# Fitting a nanobody to a DUF86 protein

A protein surface that mixes charged and oily side chains poses an awkward chemical problem. A binder gains by covering the oily parts, but in doing so it strips water from the neighbouring charges, which then need new partners. The site here, on a DUF86 domain-containing protein from the Bacteroidota/Chlorobiota group, was such a surface: mostly helical, with leucines and methionines among lysines, aspartates and glutamates.

The target sequence: MTLKKRNYRIYLEDIHLSMTRIVEYVGDISFDGFKQNHLIIDAVVRNFEIIGEASKNIPEQIKEKYPEIPWKKMYSLRNLMSHEYFGVDYEMIWEIITSDLPQNIKDMSKILKAE

The starting binder, a nanobody of 126 residues: QVQLQESGGGLVAAGGSLRLSCAASGNVSRIKAMGWYRQAPGKERELVASIASERRTNYADSVKGRFTISRDNAKNTVYLAMASLKPEDTAVYYCAADRYLMGYYYSDDEDLYDYWGQGTQVTVSS

A model of the two together, with the target as the first chain:
Amino acid sequence: MTLKKRNYRIYLEDIHLSMTRIVEYVGDISFDGFKQNHLIIDAVVRNFEIIGEASKNIPEQIKEKYPEIPWKKMYSLRNLMSHEYFGVDYEMIWEIITSDLPQNIKDMSKILKAE
Amino acid sequence: QVQLQESGGGLVAAGGSLRLSCAASGNVSRIKAMGWYRQAPGKERELVASIASERRTNYADSVKGRFTISRDNAKNTVYLAMASLKPEDTAVYYCAADRYLMGYYYSDDEDLYDYWGQGTQVTVSS
Repeated sequence: MTLKKRNYRIYLEDIHLSMTRIVEYVGDISFDGFKQNHLIIDAVVRNFEIIGEASKNIPEQIKEKYPEIPWKKMYSLRNLMSHEYFGVDYEMIWEIITSDLPQNIKDMSKILKAE
Repeated sequence: QVQLQESGGGLVAAGGSLRLSCAASGNVSRIKAMGWYRQAPGKERELVASIASERRTNYADSVKGRFTISRDNAKNTVYLAMASLKPEDTAVYYCAADRYLMGYYYSDDEDLYDYWGQGTQVTVSS
């Protein structure tokens, strides 16, 4: 029996695409190069916002099924980026991009194949 | 899928020392930050110390110079060495762990820690 396509699948696809775009935009630049490149920073921030917004549309039962994805943190990060008086810690953003996103992308790919 | 187990709490005289341990088990390979929080009776839970690496540590002002957080990655264990203990340090001490560095960078936001222990009581007598 073939599983039917579900409304929330488009949001899973949006999350995966935006994660992939962030890694692509950063490419091989250094952290110093990242901090000085306002265009790349803006593109990265926008894609993190897309990820966070899309995560709200994922059903709770799906989030519970795939706890390896940091659903709450994706929305929390979007909120942190929107509040300039708290400041965005570019070191933290950089570590998310370089140390966390590659695994998150792999996990999302598995979810998209299973769903 | 991570379990945290605190140990080392107890009763100690003012001016004394204790060392708390928190062993992480389960899917521990992705834990990037750990921390200690405490809650005294009738008070809100507060940060005591957090650690991401040997060089990346945070301390509450009330414990600076008296407490030291450290981490043994081979044992997946975080420690809190408490010295010069005061009655005000009496509290339940909780271990927390985060798969991401957000909990370290924003330690005041407890919701950013993924896993919590059940707590260990520290009582400092006058």

Every structure here was modelled, and every binding outcome is a prediction from those models rather than a measurement. A script chose the mutations and applied them to the best design so far, called the template. Numbering runs sequentially along each chain, not by an antibody scheme, and CDR1, CDR2 and CDR3 are the nanobody's binding loops.

1. The first design made two CDR3 mutations, L101H+D114Q. The binder's L101 had rested against target E95, while D114 formed a salt bridge with target K73. For this variant, predicted affinity fell relative to the template. No reliable binding pose emerged, so the new side chains could not be judged. A more polar residue at 101 or the loss of the charge at 114 could each have been responsible. The starting design remained the template.

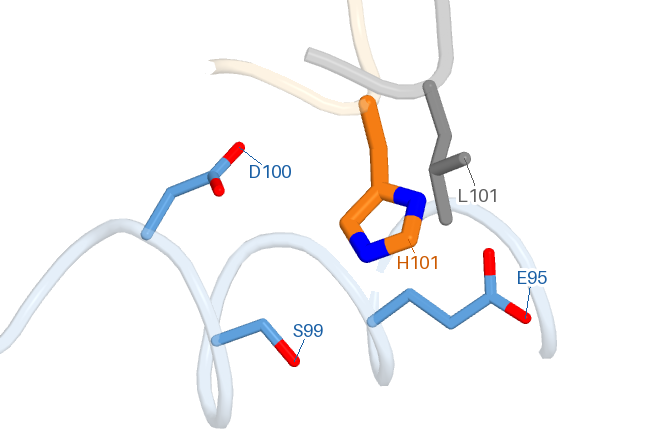
L101H near target E95, S99 and D100, with the old side chain in gray, the new one in orange and target residues in blue. Throughout, dashed lines are the polar contacts of just the one model drawn; only those that persist from model to model count as bonds in the text.

2. Next came D98N+Y100W, also in CDR3. D98 had paired with target K73, and Y100 had lain against target P70, K73 and D100 while hydrogen bonding to N104. The binder was now predicted to bind far more readily. N98 only grazed K73, whereas W100 covered target P70, D100, Q103 and N104. The whole pose shifted: binder K32 gained hydrogen bonds to target S99, binder R56 gained a salt bridge to target D89, and binder R99 escaped the like charge of K73, although binder M102 left target S76 and L77. The broader ring plausibly suited this surface, but either mutation could have driven the shift. Both were carried forward.

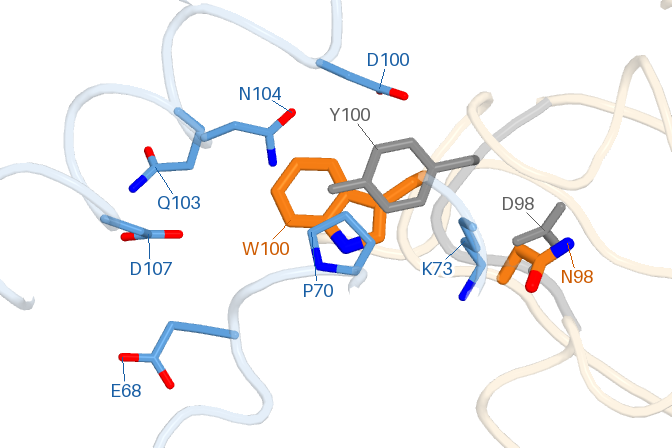
D98N+Y100W with target P70, K73, D100, Q103 and N104 among the surrounding residues.

3. G103A added a methyl group to a CDR3 glycine that had just brushed target K73. Per the model, it probably impaired recognition severely, and the nanobody could not be placed with confidence. Glycine fits tight spaces and allows backbone angles that other residues resist, so the loop may have needed one of those properties. The template kept G103.

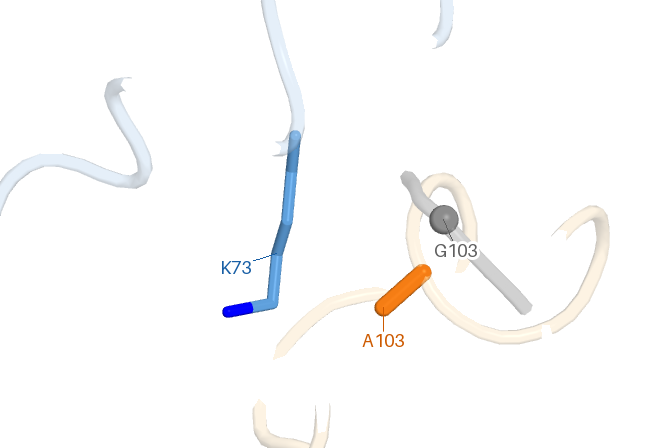
G103A beside target K73.

4. E54S+Y106D changed CDR2 and CDR3 together. E54 had no lasting target contact, but Y106 had nestled among target S76, L77, L80 and M92 and hydrogen bonded to the backbone of K73. Predicted affinity stayed about level. S54 formed a hydrogen bond to target E95, and D106 formed one to target S76. Binder M102 regained target L77, while binder Y105 lost touch with E95. These gains may have offset the missing ring, as might removing a negative charge near E95. Neither mutation was kept.

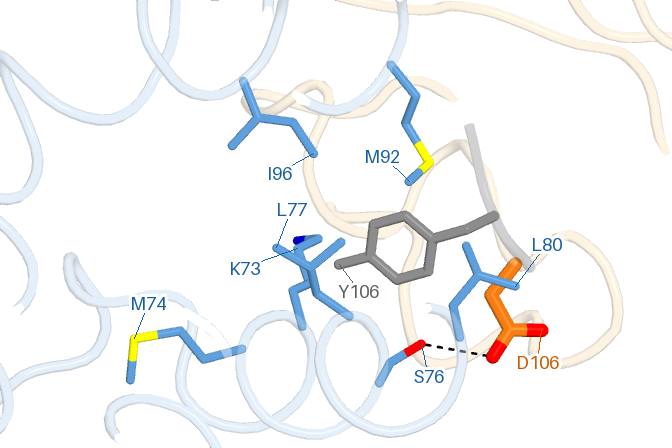
Y106D with nearby target residues, including K73, S76, L77, L80 and M92.

5. M102N+Y106I replaced that same tyrosine along with a CDR3 methionine. M102 had pressed against target P70, K73, M74 and D100, and its backbone hydrogen bonded to D100. This binder was expected to bind far less readily, and it had no dependable pose. Short, polar asparagine was probably a poor substitute for a flexible, oily chain, and isoleucine lacked tyrosine's reach and hydroxyl. Their effects could not be separated, and the template stood.

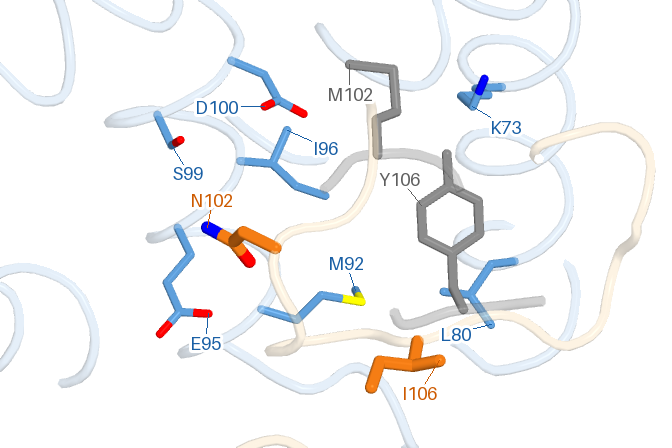
M102N+Y106I laid onto the template's pose, near target K73, L80, M92 and D100.

6. Y104F+Y113W exchanged two CDR3 tyrosines for other aromatic residues. Neither tyrosine had been in steady contact with the target. According to the model, the pair probably enhanced recognition. The new rings made no steady contact either, so the contacts did not explain the gain, though an effect on loop shape was possible. This design became the template.

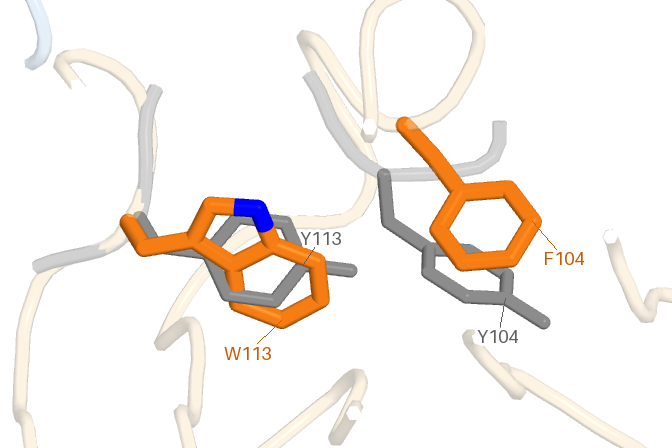
Y104F+Y113W, with no target residue close enough to draw.

7. K32T+R55S removed positive charges from CDR1 and CDR2. K32 had formed a salt bridge with target D100 and hydrogen bonds with the side chain and backbone of target S99, whereas R55 merely skimmed target E91. Computed affinity fell sharply, and no trustworthy pose remained. The lysine was the likelier loss, since threonine has neither its length nor its charge, but it was not tested alone. Both mutations were dropped.

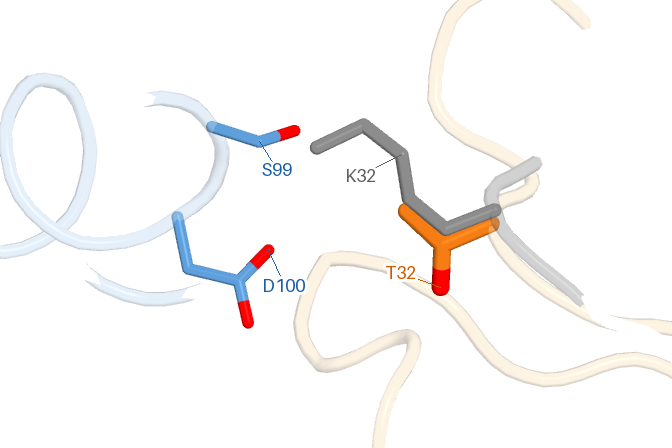
K32T laid onto the template's pose, beside target S99 and D100.

8. Y105V shrank a CDR3 residue that had leaned on target L80 and M92. The binder was predicted to bind about as before. Valine kept the contact with L80 and gave up M92, which suggested that the ring offered little net benefit here. The template was unchanged.

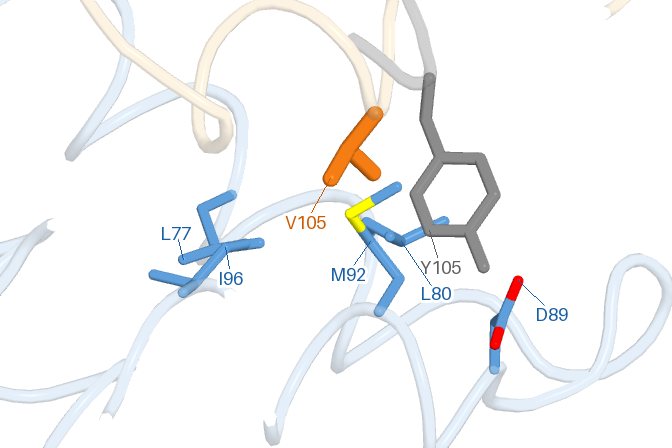
Y105V with target L77, L80, D89, M92 and I96.

9. R99Y replaced a CDR3 arginine that made only glancing contact with target E68. Per the model, it probably did great harm to recognition. The tyrosine found no steady partner, although binder L101 gained contact with target S99 and binder Y106 hydrogen bonded to the backbone of target S76. These contacts did not account for so large a drop. Arginine may have supported the loop or attracted the target's acidic residues from a distance. R99 stayed.

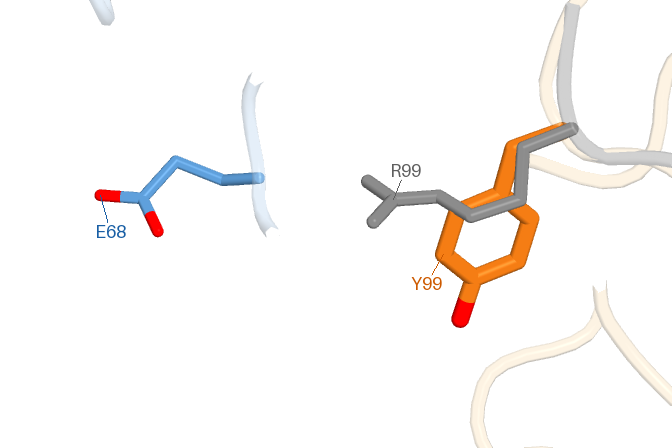
R99Y beside target E68.

10. L101D+G103Q revisited two CDR3 positions. L101 had lain against target E95, with its backbone hydrogen bonded to target D100, and G103 had grazed target K73. Predicted affinity dropped steeply, with no reliable pose. Aspartate would have put a negative charge beside two acidic residues, and glutamine occupied a position where even alanine had fared badly. Either could have been enough, and neither was retained.

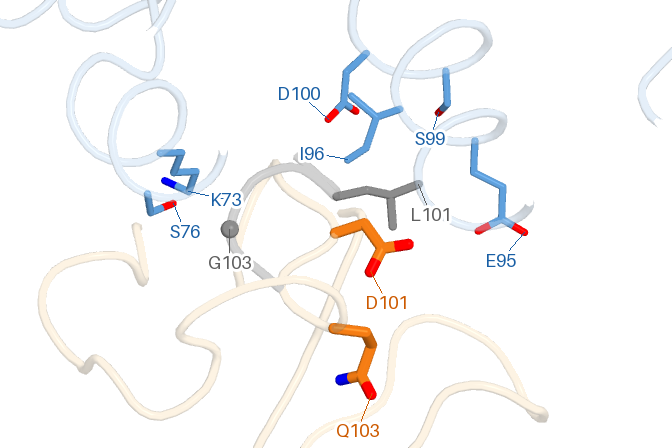
L101D+G103Q laid onto the template's pose, near target K73, S76, E95 and D100.

11. N98S+W100Y shortened one CDR3 side chain and restored the original tyrosine nearby. N98 had lightly touched target K73, while W100 had spread across target P70, K73, D100, Q103 and N104. The binder was now expected to bind much less readily, and its placement was uncertain. That was consistent with a need for the larger ring, although the serine may have contributed. The template held.

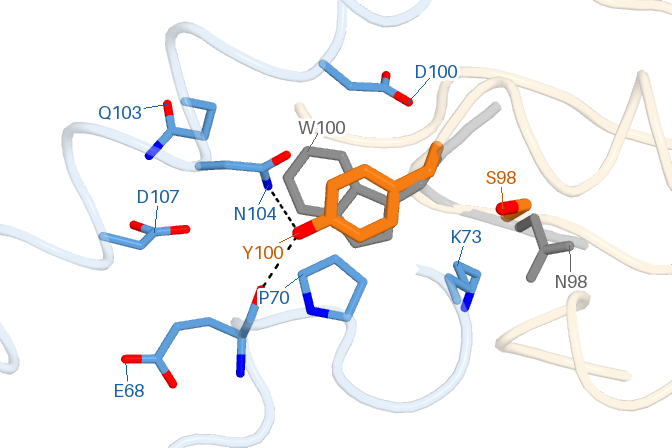
N98S+W100Y with surrounding target residues, including P70, K73, D100, Q103 and N104.

12. W100S changed that tryptophan alone, removing the ring that spanned the patch from target P70 to N104. By the model's account, it probably impaired recognition badly. Serine still touched target P70 and K73 and hydrogen bonded to D100, and binder N98 gained a hydrogen bond to K73, but contact with target Q103 and N104 was gone. The new hydrogen bonds apparently could not replace broad aromatic packing. W100 was kept.

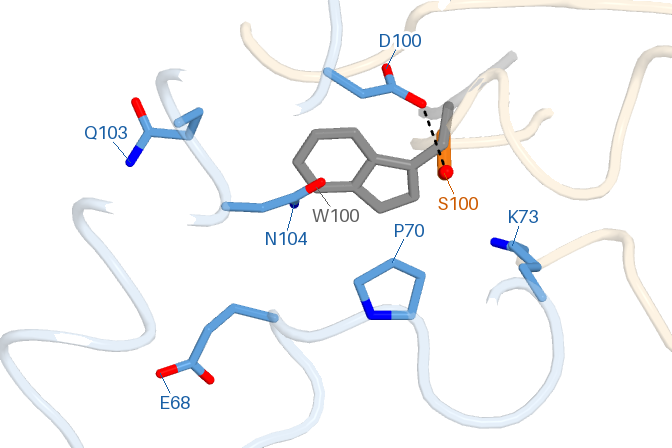
W100S with target E68, P70, K73, D100, Q103 and N104.

13. Y105Q put a flexible, polar side chain in place of the CDR3 tyrosine lying against target L80 and M92. Predicted affinity rose relative to the template. Glutamine touched only L80, just as valine had, so shedding the ring could not by itself explain the gain. Its amide may have been more comfortable where the oily patch met water, though no new hydrogen bond to the target appeared. Y105Q joined the template.

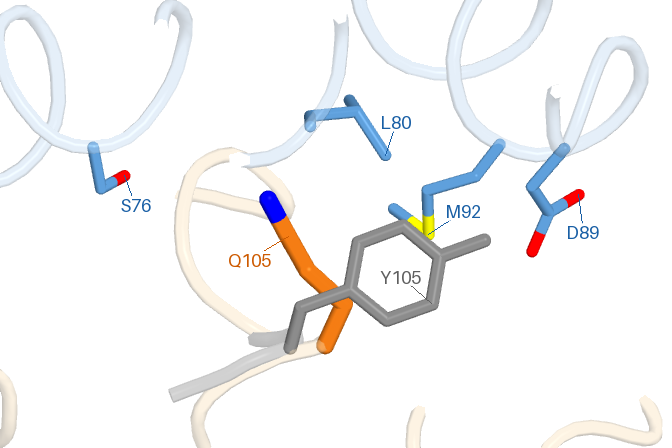
Y105Q with target S76, L80, D89 and M92.

14. D111E lengthened an acidic CDR3 side chain that had scarcely reached target K72. The binder was computed to bind much as before. Glutamate did form a salt bridge with K72, but the cost of shedding water and restraining two flexible chains may have cancelled the benefit. The template kept D111.

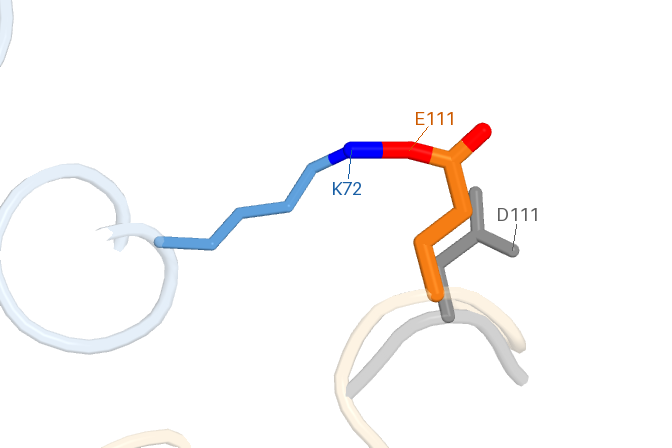
D111E beside target K72.

15. Y106D+D108P altered two more CDR3 residues. In this template, Y106 lay against target S76 and hydrogen bonded to the backbone of target L80, while D108 had no lasting partner. Per the model, the pair probably impaired recognition. Neither new residue held a target contact, and binder Q105 lost L80, although binder L112 picked up S76. Y106D had been tolerated alongside E54S, so the difference could have come from proline's stiffness, the absence of S54 or the changed template. Neither mutation was adopted.

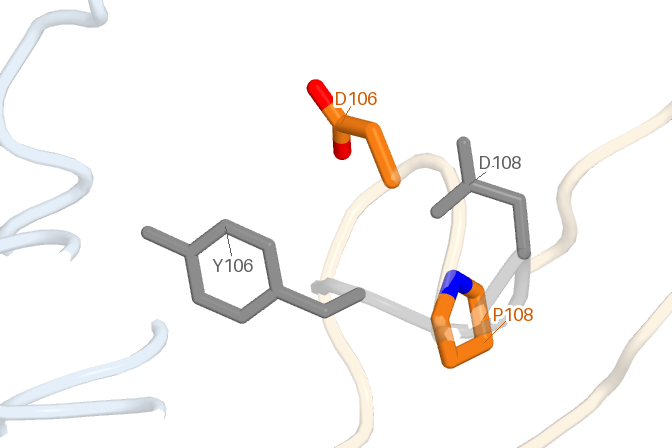
Y106D+D108P, with the old binder laid onto the new pose and no target residue close enough to draw.

The best design overall was design 13, which carried D98N+Y100W+Y104F+Y105Q+Y113W. It was predicted to bind far better than the starting nanobody, and its interface was modelled with confidence.

Its sequence: QVQLQESGGGLVAAGGSLRLSCAASGNVSRIKAMGWYRQAPGKERELVASIASERRTNYADSVKGRFTISRDNAKNTVYLAMASLKPEDTAVYYCAANRWLMGFQYSDDEDLWDYWGQGTQVTVSS

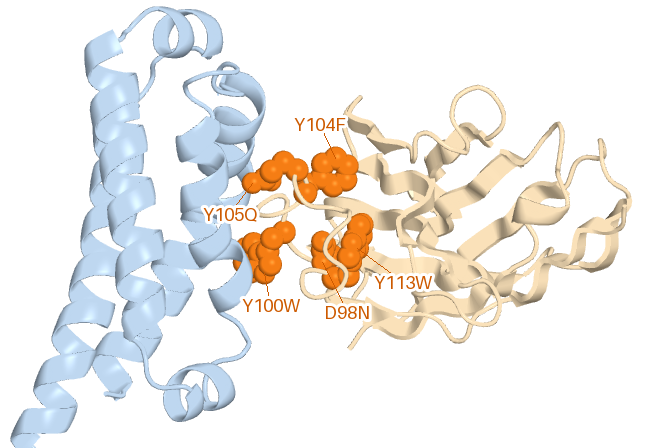
The final complex, with the target in pale blue, the binder in pale orange and the side chains that differ from the start as orange spheres.

The predictions favored a large aromatic anchor flanked by matched charges. The clearest preference was for tryptophan at binder position 100, covering target P70, K73, D100, Q103 and N104. Beside it, the best design kept oily side chains, with L101 against target E95 and M102 against target K73, M74 and L77, and both backbones hydrogen bonded to target D100. Around this core, binder K32 met target S99 and D100, binder R56 met target D89 and E95, and binder D114 met target K73. The evidence for K32, L101, M102 and D114 came from paired mutations, and R56 was never varied.

Elsewhere on the binder, the predictions favored glycine at 103, arginine at 99 and glutamine at 105, despite their sparse contacts. N98, F104 and W113 arrived in pairs of mutations and earned no individual credit, though F104 ultimately touched target M92. Tyrosine remained the safer choice at 106, and an extra salt bridge from 111 brought no predicted gain. The changes to avoid were shrinking W100, adding a side chain at 103, swapping R99 for tyrosine and, less certainly, making 101 or 102 polar or removing the charges at 32 and 114.